Q: What is the target?

A: It is a DUF3836 domain-containing protein from Prevotella, possibly just one domain of it. The binding site is a face of strands rich in aromatic side chains, together with helical and loop residues.

Q: The binder is a nanobody, and both chains are numbered sequentially, without an antibody scheme.

The target sequence is: MKKFVFATLMCVAAMSAKAQVLTSETVNNVYEAVSNKADGDYYYNAERKGKDITTMYVYQKATNSKGDITLKPYLKYEYDYALDGTLKNRVAYRWNDSHSDWECTARYDYTLTDNNYFAEFSRYNQKANRFDLPLDRMVYTLKDSINHVICYHRDRPSASFQLVSETAVKEPFVLLAKK

The starting nanobody is: QVQLVESGGGSVQAGGSLRLSCAASGNTSIIGTMGWFRQAPGKEREGVAALSTGSGSTYYADSVKGRFTVSLDNAKNTVYLQMNSLKPEDTALYYCAAIDPLLLLLSLSTESYDYWGQGTQVTVSA

The predicted pose of the binder on its target:
Amino acid sequence: MKKFVFATLMCVAAMSAKAQVLTSETVNNVYEAVSNKADGDYYYNAERKGKDITTMYVYQKATNSKGDITLKPYLKYEYDYALDGTLKNRVAYRWNDSHSDWECTARYDYTLTDNNYFAEFSRYNQKANRFDLPLDRMVYTLKDSINHVICYHRDRPSASFQLVSETAVKEPFVLLAKK
Amino acid sequence: QVQLVESGGGSVQAGGSLRLSCAASGNTSIIGTMGWFRQAPGKEREGVAALSTGSGSTYYADSVKGRFTVSLDNAKNTVYLQMNSLKPEDTALYYCAAIDPLLLLLSLSTESYDYWGQGTQVTVSA
């Protein structure tokens, strides 16, 4: 009974605008979820500044001919946060075996306005050494008790976005399910 | 940790149907989007369909709209691709893939997906 009241108070306090957007805490929760049970094909490691994860590394596990477990670099993510702890962007890298170095591949940008939360995907242009304009755009809209998810796509940075999906979800949108 | 295993591939005549399955195991709570991709001989891997596990949103390539349906069985942690009215040009190795929930994306771009299955062959004869 007291536990129920306490959980209700925490939900009310967490109902501030940050409950439905990605934050440093969201990134920490994902890392804890993947790193605590390293019984699969991947191993995870992180670098931090204070409590905030700034870089997450993903390694593939492999077994050599002697039966030893080895770790091969696979993916790397760099995170940038606003002063209020909201996630501004995530830069993705993939390991390039030929160069023994990380190769930038993509950037994910997150923007919160009054009623909309935007998530955008951009490819890294290796020749230009910069990110292209976004190719995918997700719009998360909160209106009353109904969440709307609208997905846009374009084939090239110079093209107009086309609507490719629209879904109305009655339940509050939870960005990461907790266990 | 996430592990993805495809099944249900095979050979079928044009106009036929197949249902592919992608069983996800391990820590499936970190899966935000599941996608189906295909690679025909001599071609690059292309997106076919995607589904958000949170919102239920779906996104289909133009070449498969109206013929293919992606769906999720949460109880079995399995994503399905129902392929109807199959054509010889649907012949390919089909992969399932996953994106973590931090991306908040519904995408058919291969570079958006972090975790991949081994693939299952679909062959459609004329």

What kind of evidence is there?

A: All structures and outcomes here are computed, and none is measured in an experiment. Each mutant is compared with the parent sequence, meaning the best design so far.

Q: What happens with S55Q in CDR2 plus L103M in CDR3?

A: The pair is computed to be neutral, so the parent sequence stays. Methionine lies against the target's R90 and Y108, just as leucine does. Glutamine rests on the target's V149 and F173, where serine only grazes the surface, but there is no net gain.

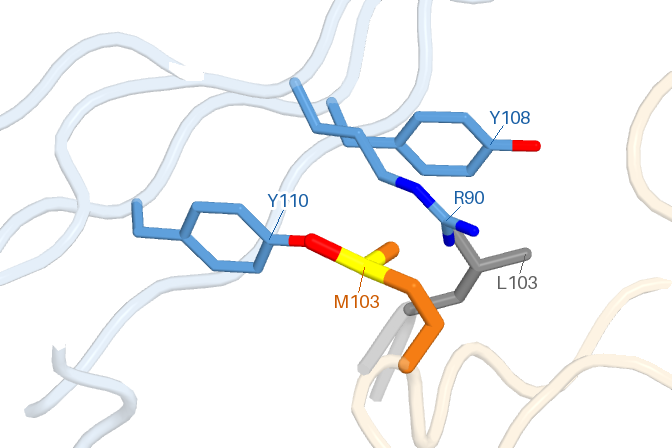
L103M beside the target's R90, Y108 and Y110, with the old side chain gray, the new one orange and target residues blue. Each close-up shows one of several predicted models, with close polar atoms joined by dashes; some don't hold up in repeat predictions, and the text doesn't count them.

Q: And L105F, in CDR3?

A: This swap is computed to be unfavorable. Leucine nestles among the target's Y108, A119 and F121, while the phenylalanine mutant has no reliably predicted placement. The rigid ring may be too bulky there.

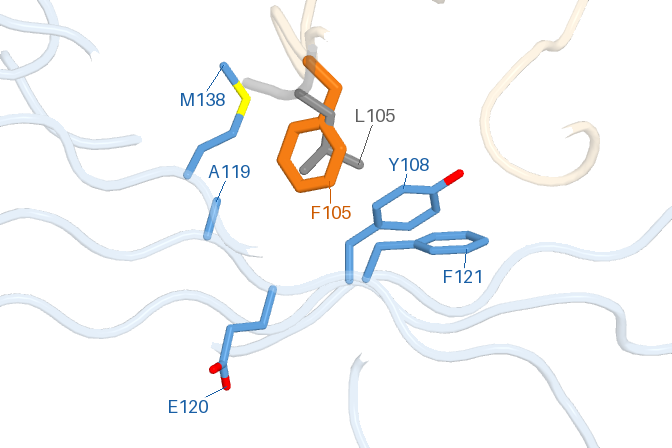
L105F with the target's Y108, A119 and F121.

Q: What about G54M, in CDR2?

A: It is computed to be favorable and joins the parent sequence. Glycine skims the target's F173, and methionine also reaches A7 and L175. A greasy side chain plausibly suits this nonpolar patch, though such light contacts explain little. The binder's Q1 gains a hydrogen bond to the target's D41 backbone, but it does so in the neutral mutant too.

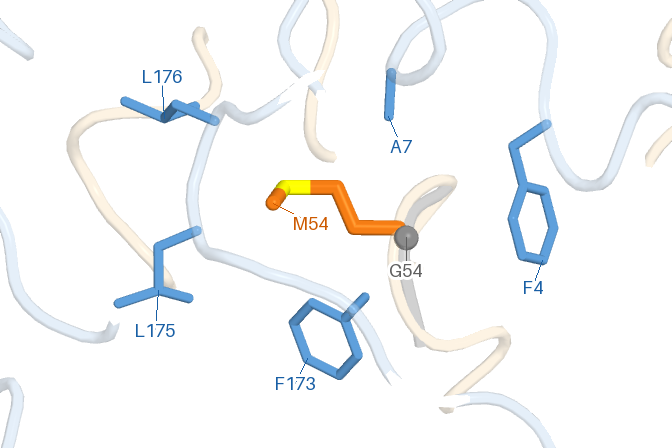
G54M with the target's A7, F173 and L175.

Q: How does S109Y in CDR3 fare?

A: The mutant is computed to be unfavorable. Serine touches only the target's F121, while tyrosine adds R123, L135, D136 and H153, and the binder's Q1 loses its new hydrogen bond. More contact is no guarantee of improvement; perhaps the ring crowds the charged residues.

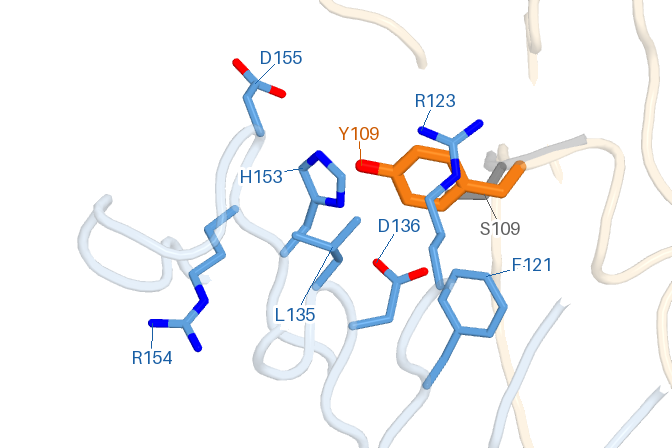
S109Y with the target's F121, R123, D136 and H153.

Q: Suppose S57Y in CDR2 comes with Y115F in CDR3?

A: Together they are computed to be strongly unfavorable. In the parent sequence, S57 hydrogen-bonds to the target's T167, and Y115 leans on the target's Y42 and hydrogen-bonds to Y44. One swap replaces a small polar group with a large ring and the other deletes a hydroxyl. The mutant's position is uncertain, and either could be responsible.

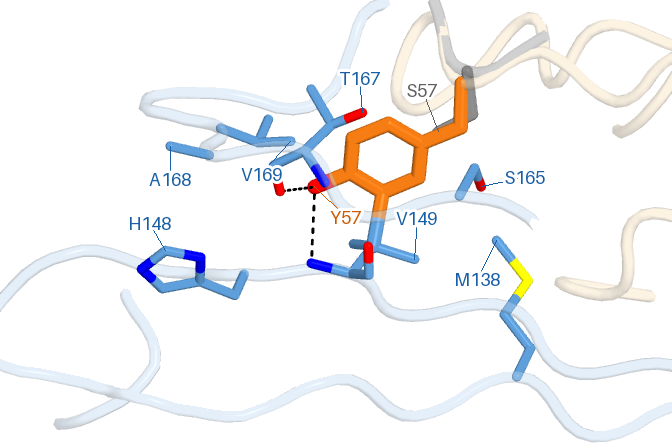
S57Y with the target's V149, S165 and T167.

Q: What do L102S and S109N do in CDR3?

A: They are computed to be very unfavorable, leaving no dependable model of the complex. L102 covers the target's helical T26, V27 and V30, and its backbone bonds to Y110. Serine probably cannot fill that largely nonpolar space, but the change at 109, next to the target's F121, may also contribute.

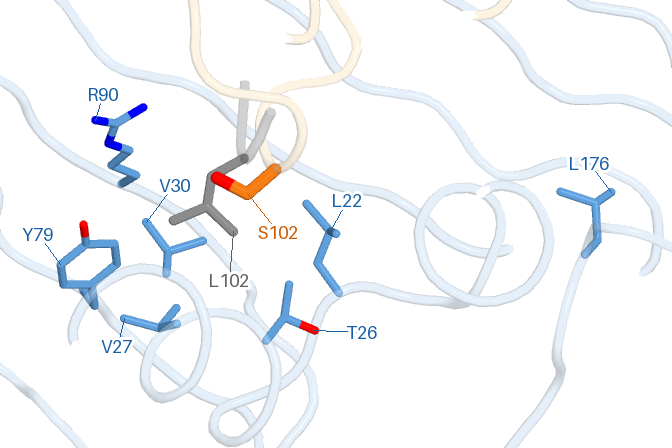
L102S with the target's T26, V27 and V30.

Q: And Y59H, in CDR2?

A: Histidine is computed to be unfavorable. It meets the same target residues as tyrosine, H153 and V164, and the binder's L102 even adds contact with the target's L22. The contacts do not explain the decline, although a smaller, more polar ring may cover the spot less well.

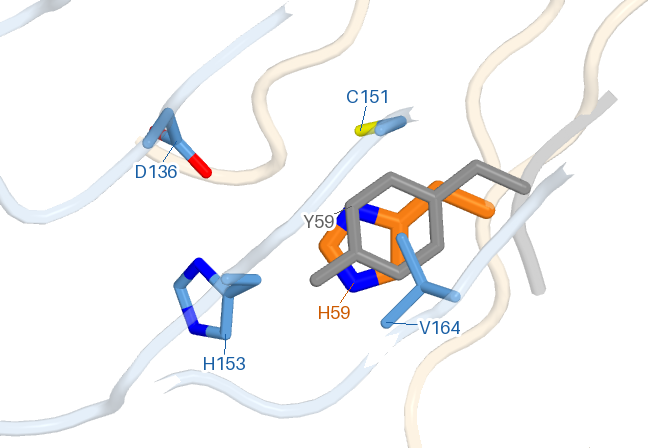
Y59H with the target's H153 and V164.

Q: What comes of L106K, in CDR3?

A: This one is computed to be highly unfavorable. Leucine sits against the target's M138 and C151, and with lysine the nanobody cannot be placed with confidence. Burying a charge against those nonpolar side chains is likely to be costly.

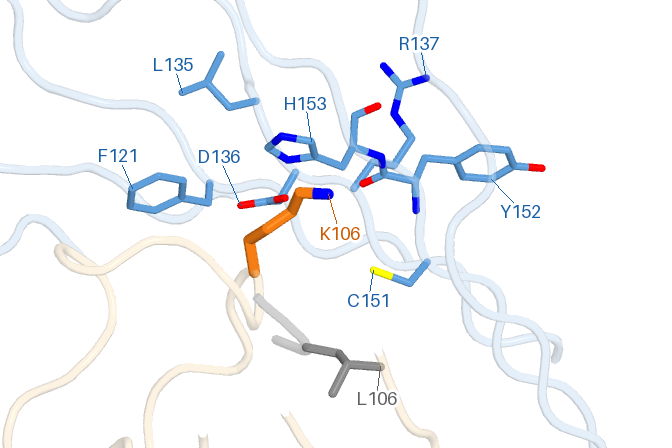
L106K, laid onto the earlier design's pose, with the target's F121, D136 and C151.

Q: How about its neighbor, S107T?

A: The swap is computed to be favorable and is carried forward. Threonine keeps serine's hydrogen bond to the target's D136, and its branched shape may steady the loop. Elsewhere, the binder's S112 settles against the target's Y108, and the binder's D114 gains a salt bridge to the target's R90. The binder's Q1 trades its bond to the target's D41 for contact with Y44.

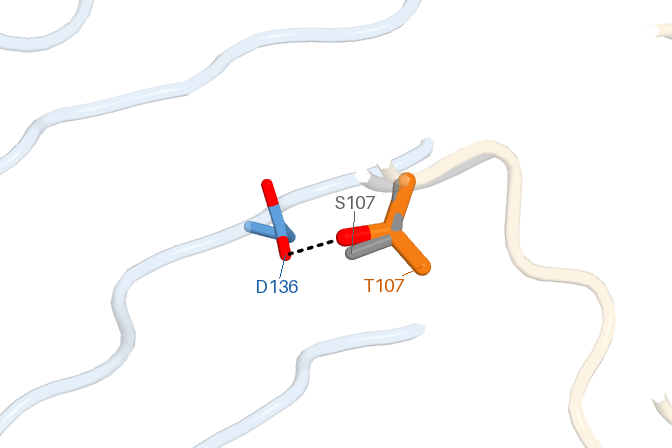
S107T with the target's D136.

Q: What of S112G with Y113A, both in CDR3?

A: Trimming both is computed to be strongly unfavorable, with no trustworthy placement. S112 touches and hydrogen-bonds to the target's Y108, whereas Y113 merely brushes the target's R94. Losing the hydroxyl, loosening the backbone or removing a ring that might support the loop could each matter.

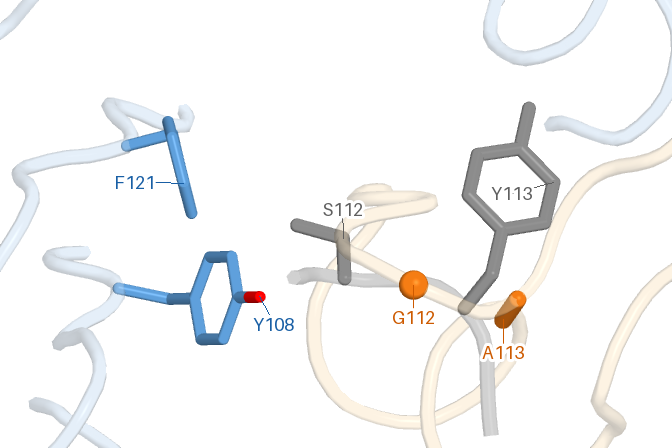
S112G and Y113A with the target's Y108 and F121.

Q: And D100Y, also in CDR3?

A: It is computed to be very unfavorable. Aspartate forms a salt bridge with the target's R90, which neutral tyrosine cannot reproduce. The mutant has no convincing binding arrangement, perhaps owing to the lost charge, the added bulk or both.

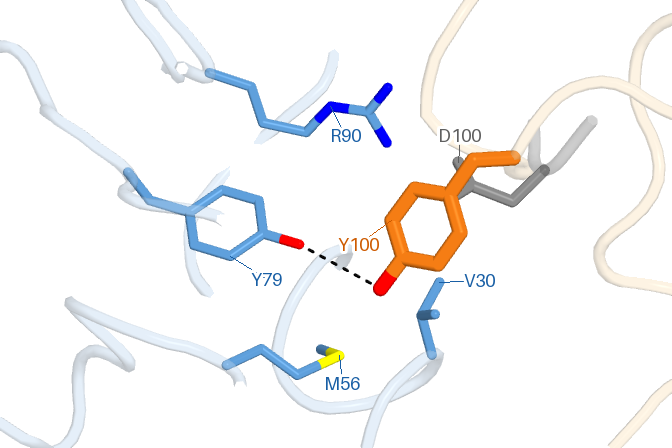
D100Y with the target's V30, Y79 and R90.

Q: How do S112H and Y115D fare together?

A: This mutant is computed to be highly unfavorable, and its placement is unresolved. Histidine may be too large for serine's spot by the target's Y108. Aspartate gives up the ring that meets the target's Y42 and the hydroxyl that bonds to Y44. Their effects cannot be separated.

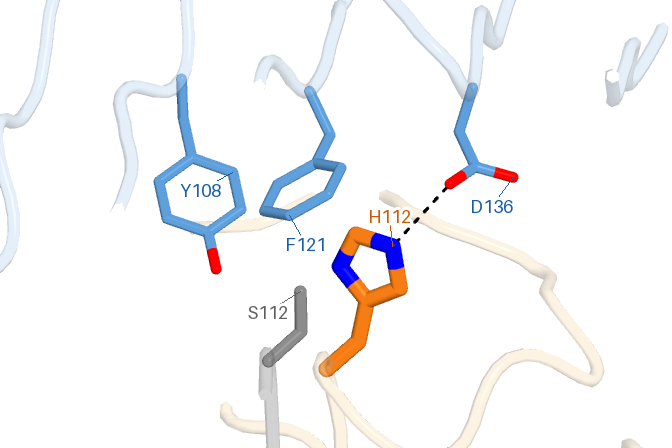
S112H with the target's Y108, F121 and D136.

Q: What if L102S is paired with S57W?

A: The combination is computed to be strongly unfavorable, again without a reliable complex. It removes the serine that bonds to the target's T167 and the leucine that covers T26, V27 and V30. Both mutants containing L102S fare badly, which casts suspicion on that swap without isolating it.

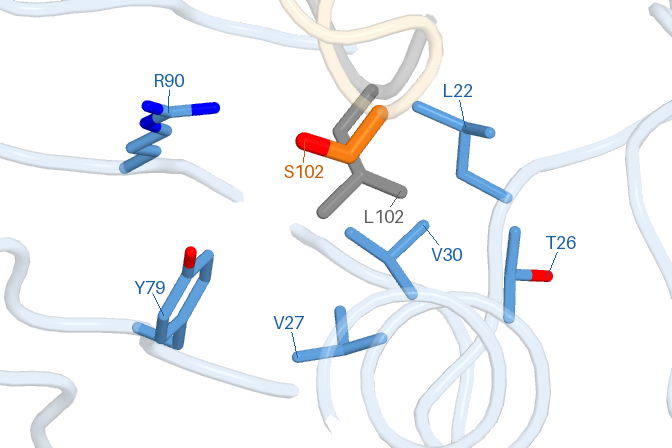
L102S, laid onto the earlier design's pose, with the target's T26, V27 and V30.

Q: And E111W, in CDR3?

A: Tryptophan is computed to be unfavorable. Glutamate touches the target's F121 and forms a salt bridge with R123. The ring touches both, plus T105, but cannot pair charges, which probably matters more. Despite new nonpolar contacts elsewhere, the binder's D114 also loses its bridge to the target's R90.

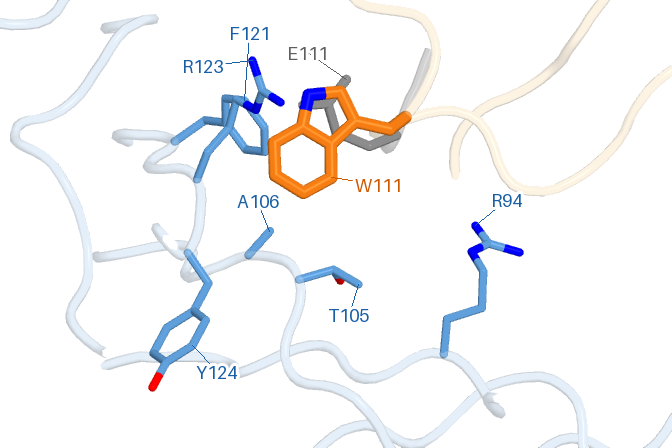
E111W with the target's T105, F121 and R123.

Q: What happens with S55T plus L103A?

A: The pair is computed to be favorable, and both swaps enter the parent sequence. Position 55 shifts from the target's F173 to V149 and V169, which plausibly suit threonine's methyl group. Alanine keeps leucine's contact with the target's Y108 but leaves R90. In CDR1, N27 gains a hydrogen bond to the target's V34 backbone, while the binder's Q1 and L102 shed some contacts. Neither swap can take the credit alone.

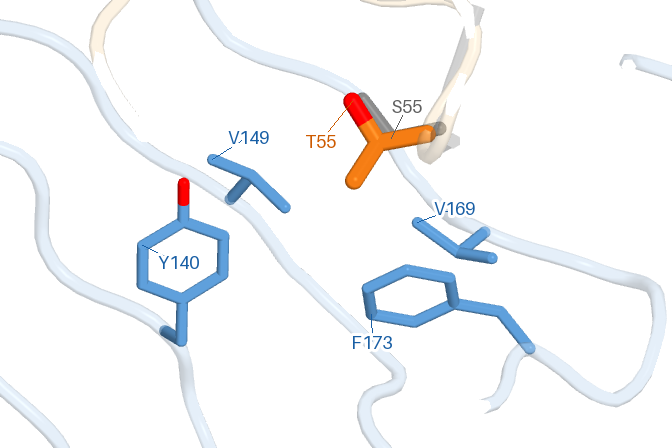
S55T with the target's V149, V169 and F173.

Q: And S29T in CDR1 with D100G?

A: That is computed to be very unfavorable. Position 29 only grazes the target, at A7 and A33 before and A33 after. Glycine at 100 loses the bridge to the target's R90 and makes no consistent contact. The binder's N27 also loses its hydrogen bond, and its D114 a salt bridge to the target's R94. Given D100Y, the missing aspartate is the likelier cause.

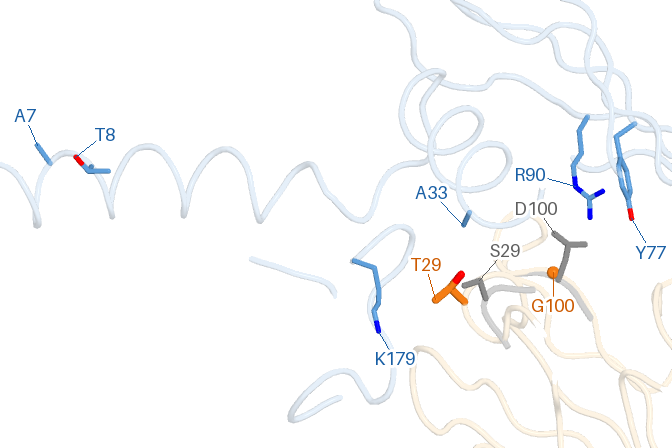
S29T and D100G with the target's A7, A33 and R90.

Q: Which design is best overall?

A: The one carrying G54M, S55T, L103A and S107T. It is computed to be far more favorable than the start, and its interface is predicted with confidence.

Its sequence is: QVQLVESGGGSVQAGGSLRLSCAASGNTSIIGTMGWFRQAPGKEREGVAALSTMTGSTYYADSVKGRFTVSLDNAKNTVYLQMNSLKPEDTALYYCAAIDPLALLLTLSTESYDYWGQGTQVTVSA

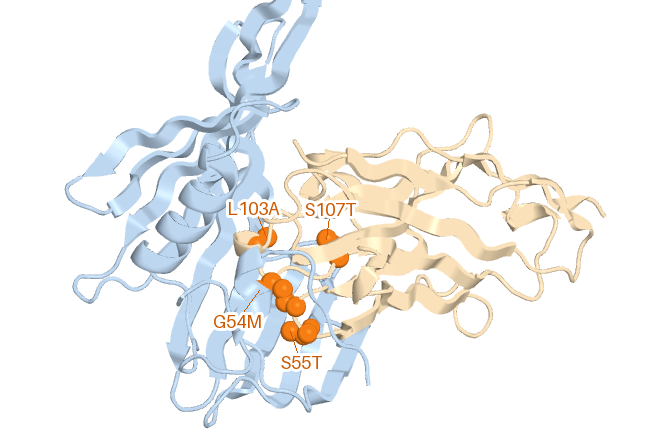
The final complex, with the target pale blue, the binder pale orange and side chains that differ from the start as orange spheres.

Q: So what does this target want from a binder?

A: The predictions favor a CDR3 with an aliphatic core: L102 on the target's helix, L105 by its F121 and L106 on its M138 and C151. The binder's L104, never varied, lies among the target's Y110, Y117 and Y140. Around that core, they favor acids facing arginines, with the binder's D100, E111 and D114 meeting the target's R90, R123 and R94, respectively.

On the binder, they also favor methionine at 54, tyrosine at 59, threonine at 107, and threonine at 55 together with alanine at 103. S57, S112 and Y115 seem worth keeping, though they change only in paired swaps. The things to avoid are losing the acid at 100 or 111, adding a charge at 106, putting bulky rings at 105 or 109, and probably making 102 small and polar.